# Mutating a minibinder against a TIR domain-containing protein

The target is CD-NTase-associated protein 12/Pycsar effector protein TIR domain-containing protein.

Target sequence: MLDFSVEKIQNTIMKVFLSYRFIGEDPRVLKEIIHEICKSLEKAGHSHFCSFWKEDFFNENKFTHQQILEYALKELEGSDVYLAFIKSKDKSEGMLLEAGYALAKKKKFYLAIQKGIGTTFMRKIADKIVEFETLEELYDKLGKLK

Starting binder: NVRFAGLSPIIKEAVIVALRLLFEDIAEAIEEMREGKGEEKGKEKVKERVSEIIRIVEANKVGLVVEENMSEEELLEYAELFRKL

Folding the sequences together gives this model.
């Protein structure tokens, strides 16, 4: 019964909404990290959304900050997984709003967090926590994400 | 009394849940401090969460008065308010 096997494989493919801190980050460094995360998710067989890749679209259409957030929240509503990426102790209101919405919509809540960063309330609510010491370790783990 | 004038429904929902989570964490920290479970650590946590709340309130123009030096009683009252929203 190959049809049963195909259906099981399709059920492991996820749409992953990637949440990250933008304000205060070096855009060139952040771009490399987001690219590698997205590439790792693709290696695991998942699709992804990240607002970072929509910057030209937002600028060309003159999106306000609120409109960008609305766009992201609609994409999150259509996703299977909310994945928070935390590499810094620095705060992000955008991530908090996205996390709140993910919980409101009962999305799977995954947290990728660098070892050594103190307790965030996201650790209490995450369904899965991917801790890492190096970015290379993170990319390897995300390439096998289920 | 909290006001969300000018927010779309999707943003309003995100803000309400985010603020609820932050106030719940504050309430938990206050309860732990009152039980003698790390007063200094709890005070730092409350300060951080209040700062996060202020930034969300200001960025989204939420009609809620939140100050860095709010009393524990005021914070617990807000936590209850957001639980019921």
């Amino acid at each position: 019964m190959l049809d049963f096997s195909v259906e099981k494989i399709q059920n492991t493919i996820m749409k992953v909404f990637l949440s990250y801190r933008f304000i205060g980050e070096d855009p060139r460094v952040l771009k490399e990290i987001i690219h590698e995360i997205c590439k790792s998710l693709e290696k695991a067989g998942h699709s992804h959304f990240c607002s970072f890749w929509k910057e030209d679209f937002f600028n060309e259409n003159k999106f306000t900050h609120q409109q960008i957030l609305e766009y992201a929240l609609k994409e999150l509503e259509g996703s299977d997984v909310y994945l928070a990426f935390i590499k810094s102790k620095d705060k992000s209101e955008g991530m908090l709003l996205e996390a709140g919405y993910a919980l409101a919509k009962k999305k799977k809540f995954y947290l990728a967090i660098q070892k050594g960063i103190g307790t965030t309330f996201m650790r209490k609510i995450a369904d899965k926590i991917v801790e890492f010491e190096t970015l290379e370790e993170l990319y390897d783990k995300l390439g096998k994400l289920k | 009394n909290v006001r969300f004038a000018g927010l779309s429904p999707i943003i309003k929902e995100a803000v309400i849940v985010a603020l609820r989570l932050l106030f719940e964490d504050i309430a938990e920290a206050i309860e732990e401090m009152r039980e003698g479970k790390g007063e200094e650590k709890g005070k730092e946590k409350v300060k951080e969460r209040v700062s996060e709340i202020i930034r969300i309130v200001e960025a989204n123009k939420v009609g809620l008065v939140v100050e860095e030096n709010m009393s524990e009683e005021e914070l617990l009252e807000y936590a209850e308010l957001f639980r019921k929203l």

All structures and binding effects described here come from computation rather than experiment.

## 1. What does A to N at position 14 do?

Predicted binding is far weaker. In the starting design, our first template, A14 of helix 1 rests against the target's L97 and Y101. The asparagine cannot be placed reliably, but a larger, polar group probably suits this hydrophobic spot poorly.

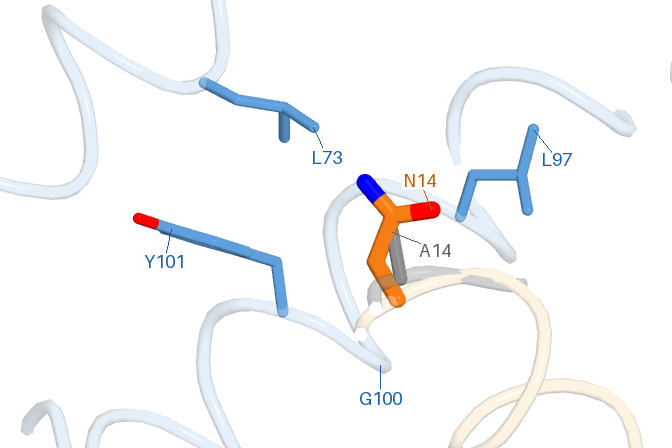
A to N at position 14, with the old side chain in gray, the new one in orange, and target L73, L97, G100 and Y101 in blue. Dashes in these pictures mark polar contacts in a single prediction; the description keeps to bonds found in a majority of the models.

## 2. How does A to V at position 18 fare?

It is predicted to be neutral, so the template stays. On helix 1, alanine contacts the target's L97, and valine reaches L96 as well. Extra hydrophobic contact here apparently brings no net gain.

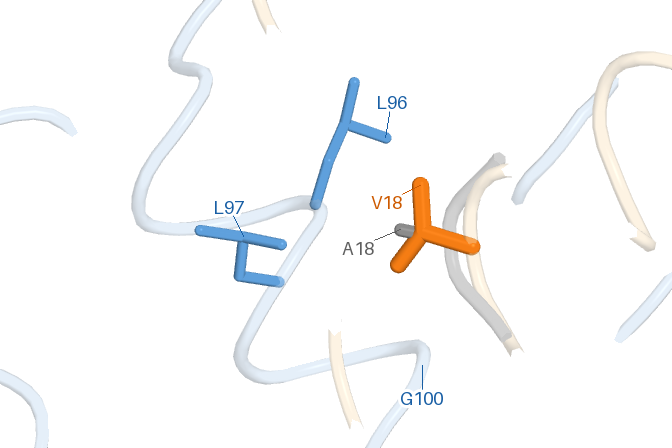
A to V at position 18, beside target L96, L97 and G100.

## 3. What follows from K to L at position 45?

Predicted affinity is about the same, and the mutation is not kept. Leucine removes a positive charge on helix 2 near the target's K124 but only grazes its T120. The binder's E52 also loses its salt bridge to target K91, which may offset any relief from repulsion.

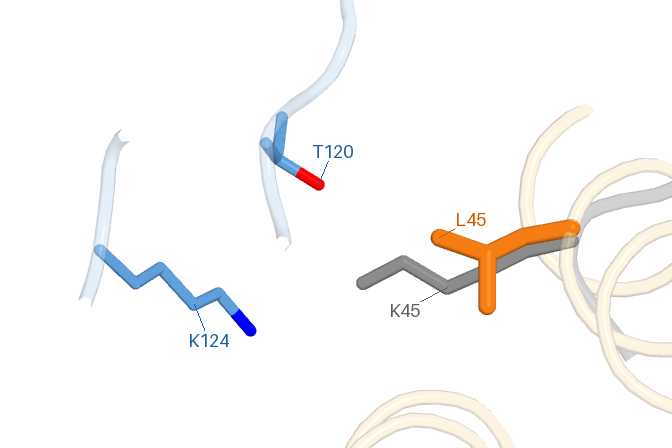
K to L at position 45, with target T120 and K124.

## 4. What about A to S at position 18?

This variant is predicted to bind better and becomes the template. Serine keeps alanine's contact with target L97 and adds a hydrogen bond to the backbone of target L96. Since valine made little difference, the hydroxyl is the likely benefit. Elsewhere, the binder's I56 shifts from target E93 to L97, and its R55 loses a salt bridge to E93.

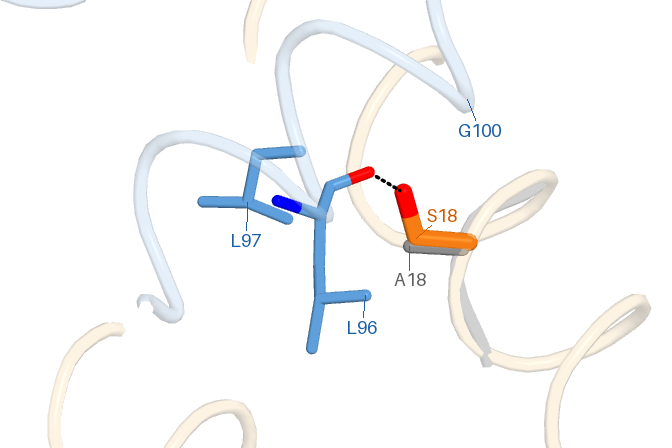
A to S at position 18, beside target L96, L97 and G100.

## 5. What is the effect of L to N at position 7?

It is predicted to impair binding, so leucine stays. This loop residue brushes the target's Q66, whereas asparagine finds no lasting partner. So small a change hardly explains the result, especially as the binder's R55 regains its salt bridge to target E93.

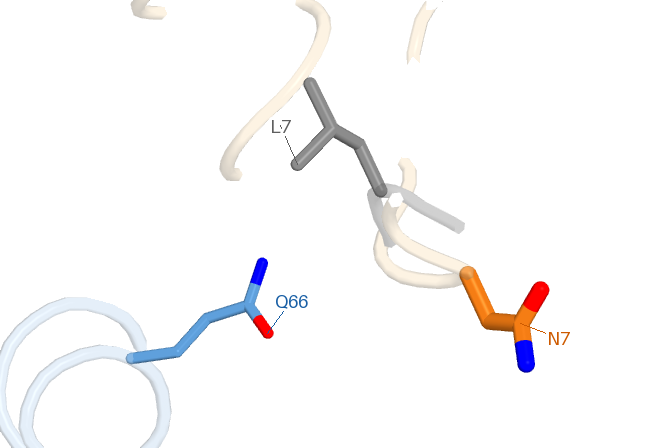
L to N at position 7, near target Q66.

## 6. How does V to Y at position 15 turn out?

Predicted affinity decreases sharply, and the template is unchanged. Like valine, tyrosine on helix 1 lies against target L97, and it adds a hydrogen bond to target E93. However, the binder's I11, E52 and I56 lose contact with the target's Q66, L96 and L97, respectively. The bulky ring probably disturbs the surrounding fit.

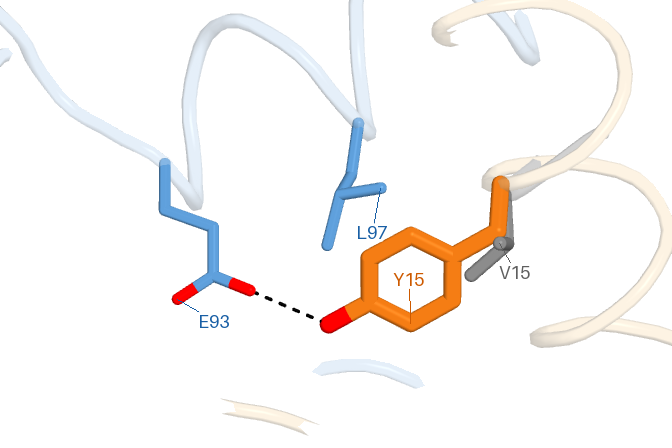
V to Y at position 15, with target E93 and L97.

## 7. What do D to F at position 25 and R to E at position 55 do together?

The pair is predicted to improve binding, and both enter the template. On helix 1, aspartate's salt bridge to target K124 gives way to a ring nestled against target F121, K124 and I125. On helix 2, arginine only skimmed target K91 and E93, while glutamate settles against K91. Covering the hydrophobic patch plausibly helps, but this variant cannot separate the two mutations.

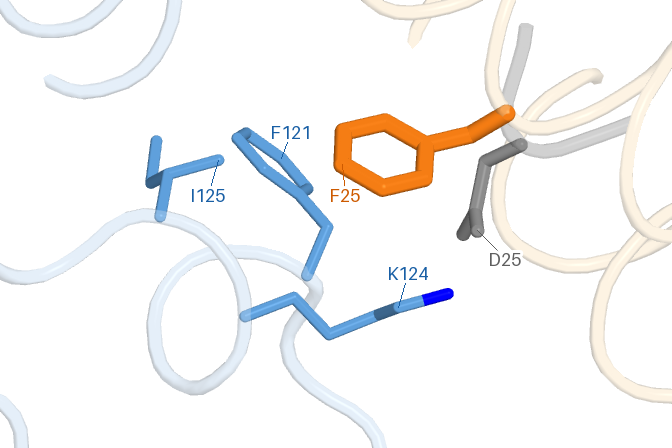
D to F at position 25, with target F121, K124 and I125.

## 8. What happens with F to G at position 25?

The variant is predicted to bind worse, so phenylalanine remains. Glycine gives up the contacts with target F121, K124 and I125. This single mutation supports a role for the ring, although glycine may also loosen the helix.

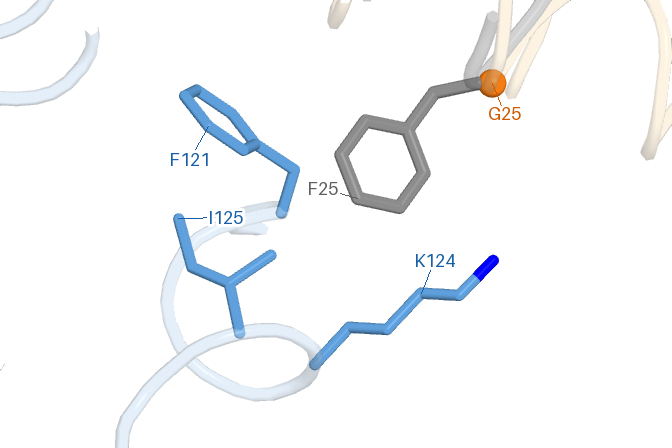
F to G at position 25, with target F121, K124 and I125.

## 9. How do G to A at position 6 and I to M at position 10 fare?

Together they are predicted to be deleterious, and neither is kept. In the loop, alanine loses glycine's faint contact with target Q66. On helix 1, methionine retains isoleucine's contacts with target L73, K74 and Y101 but not E70. Branched isoleucine may fit more snugly, though either mutation could be responsible.

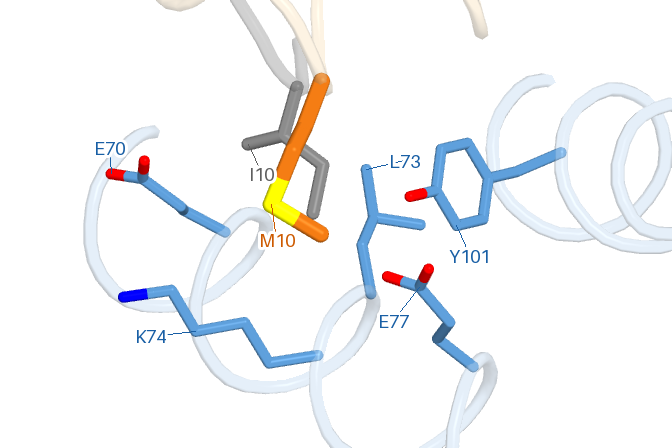
I to M at position 10, among target E70, L73, K74, E77 and Y101.

## 10. What does S to T at position 51 do?

Predicted binding is essentially unchanged, and serine stays. On helix 2, serine touches target K91, while threonine makes no persistent contact. That interaction seems dispensable.

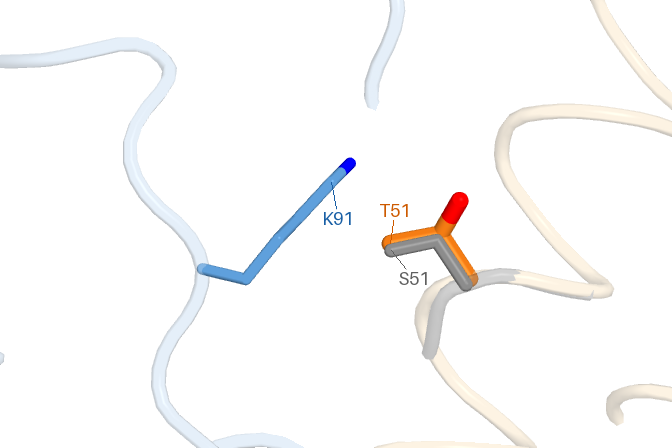
S to T at position 51, near target K91.

## 11. What comes of I to E at position 10 with S to V at position 18?

Predicted binding is weaker, and both are dropped. Glutamate still meets target L73 and Y101 but loses E70 and K74, and it brings a negative charge to a partly hydrophobic site near E70. Valine touches target L96 but gives up serine's hydrogen bond to that backbone and its contact with L97. Either loss could matter.

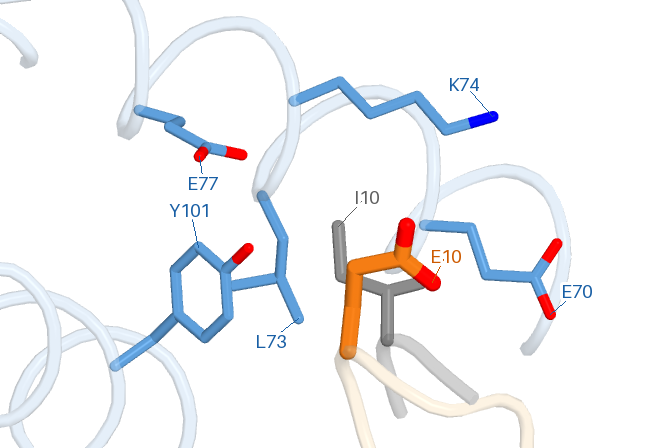
I to E at position 10, among target E70, L73, K74, E77 and Y101.

## 12. What is the effect of E to V at position 55?

Predicted affinity increases, making this variant the template. Glutamate leaned only on target K91, whereas valine also contacts E93 and L96. A compact nonpolar group probably suits L96 and the carbon stems of its charged neighbors, and it avoids placing a negative charge near E93.

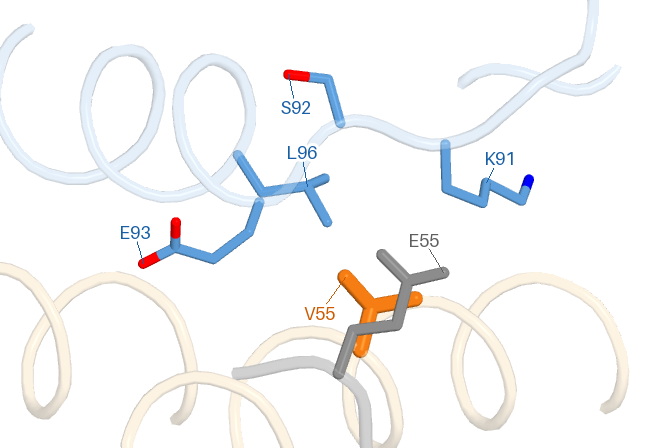
E to V at position 55, with target K91, S92, E93 and L96.

## 13. How does E to Q at position 44 fare?

It is predicted to be neutral and is not carried forward. Glutamate on helix 2 scarcely reaches target T119, and glutamine has no stable partner, so the charge at this edge seems unimportant.

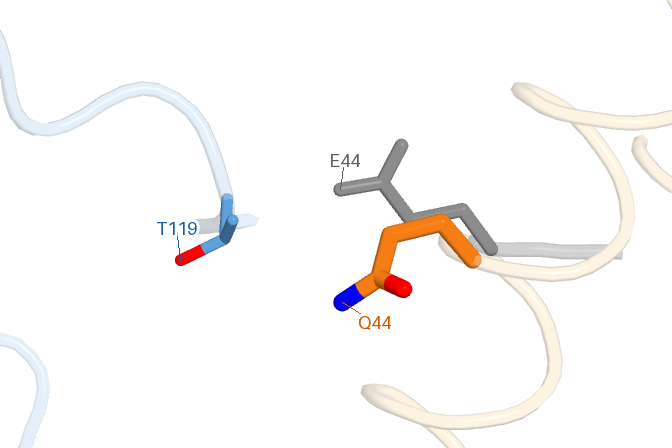
E to Q at position 44, near target T119.

## 14. What happens with L to R at position 22?

The variant is predicted to bind far worse, so leucine is retained. Arginine on helix 1 preserves leucine's contact with target F121, and also touches target L96 and hydrogen-bonds to its backbone. Meanwhile, target K91 loses its salt bridge to the binder's E52 and its contact with V55. Placing a charge among hydrophobic residues likely costs more than the new bond returns.

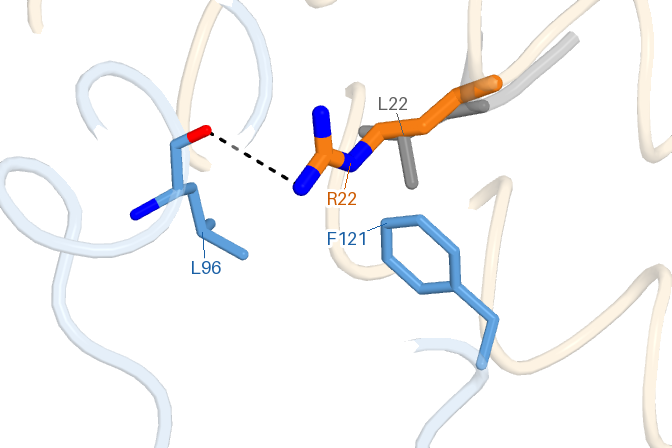
L to R at position 22, with target L96 and F121.

## 15. What about S to T at position 8?

Predicted affinity holds roughly level, and the template stays. Both residues hydrogen-bond from the loop to target E70. Threonine also rests against that glutamate, with no evident benefit.

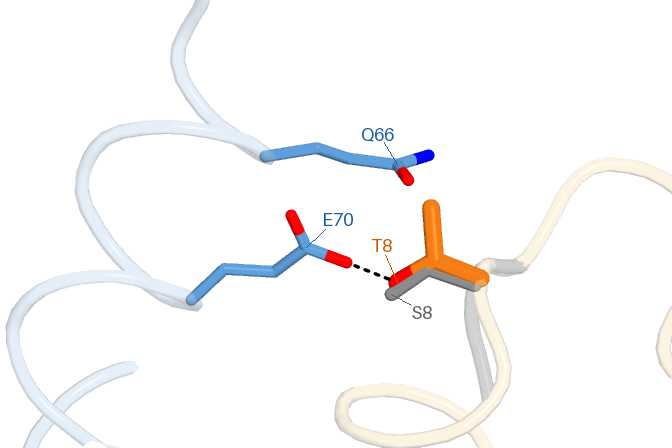
S to T at position 8, with target Q66 and E70.

## 16. What do L to Y at position 7 and A to L at position 59 do together?

They are predicted to impair binding severely, and neither is adopted. Tyrosine loses the loop's light touch on target Q66. On helix 2, leucine contacts target E93 as alanine did, but the binder's V55 parts from target L96. Crowding is possible, though the contacts do not show which mutation causes so large a drop.

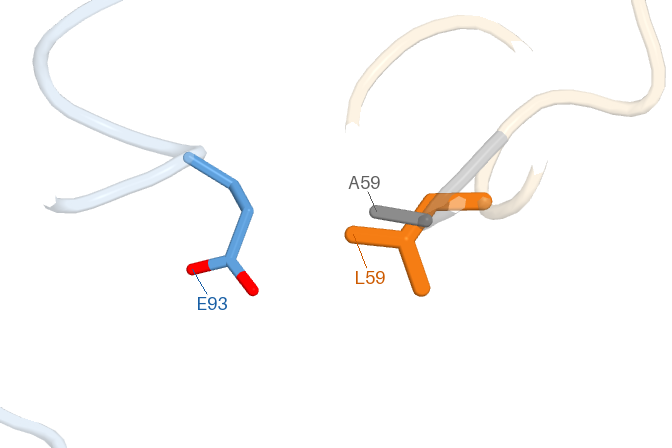
A to L at position 59, beside target E93.

## What does this target want from a binder?

The best design overall: NVRFAGLSPIIKEAVIVSLRLLFEFIAEAIEEMREGKGEEKGKEKVKERVSEIIVIVEANKVGLVVEENMSEEELLEYAELFRKL

It carries A to S at position 18, D to F at position 25 and R to V at position 55, reached by way of E. Its predicted binding is far stronger than that of the starting design, and its interface is modelled with confidence.

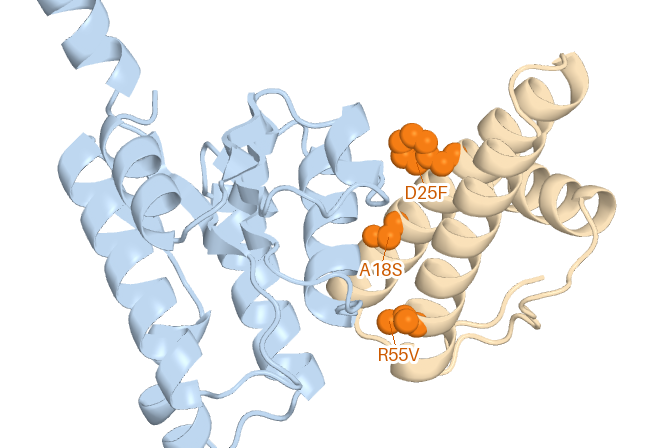
The final complex, with the target in pale blue, the binder in pale orange and side chains that differ from the start as orange spheres.

The predictions favor a largely hydrophobic face on helix 1. The binder's I10 and I11 cover the target helix around L69, E70 and L73, while compact A14 and V15 sit by target Y101 and L97. Position 18 favors a small hydroxyl group that reaches the backbone of target L96. The binder's L21, L22 and aromatic F25 gather around target F121.

On helix 2, the favored design pairs acidic E48 and E52 with target K91 and sets nonpolar V55 and I56 against target L96. The mutations tried at positions 8, 44, 45 and 51 make little difference.

The predictions disfavor asparagine at 7 or 14, a bulky ring at 15, arginine at 22 and glycine at 25. Changes at 6, 10 and 59 merit caution, though they appear only in paired mutations. A new hydrogen bond seems worthwhile only when the side chain making it also fits its surroundings.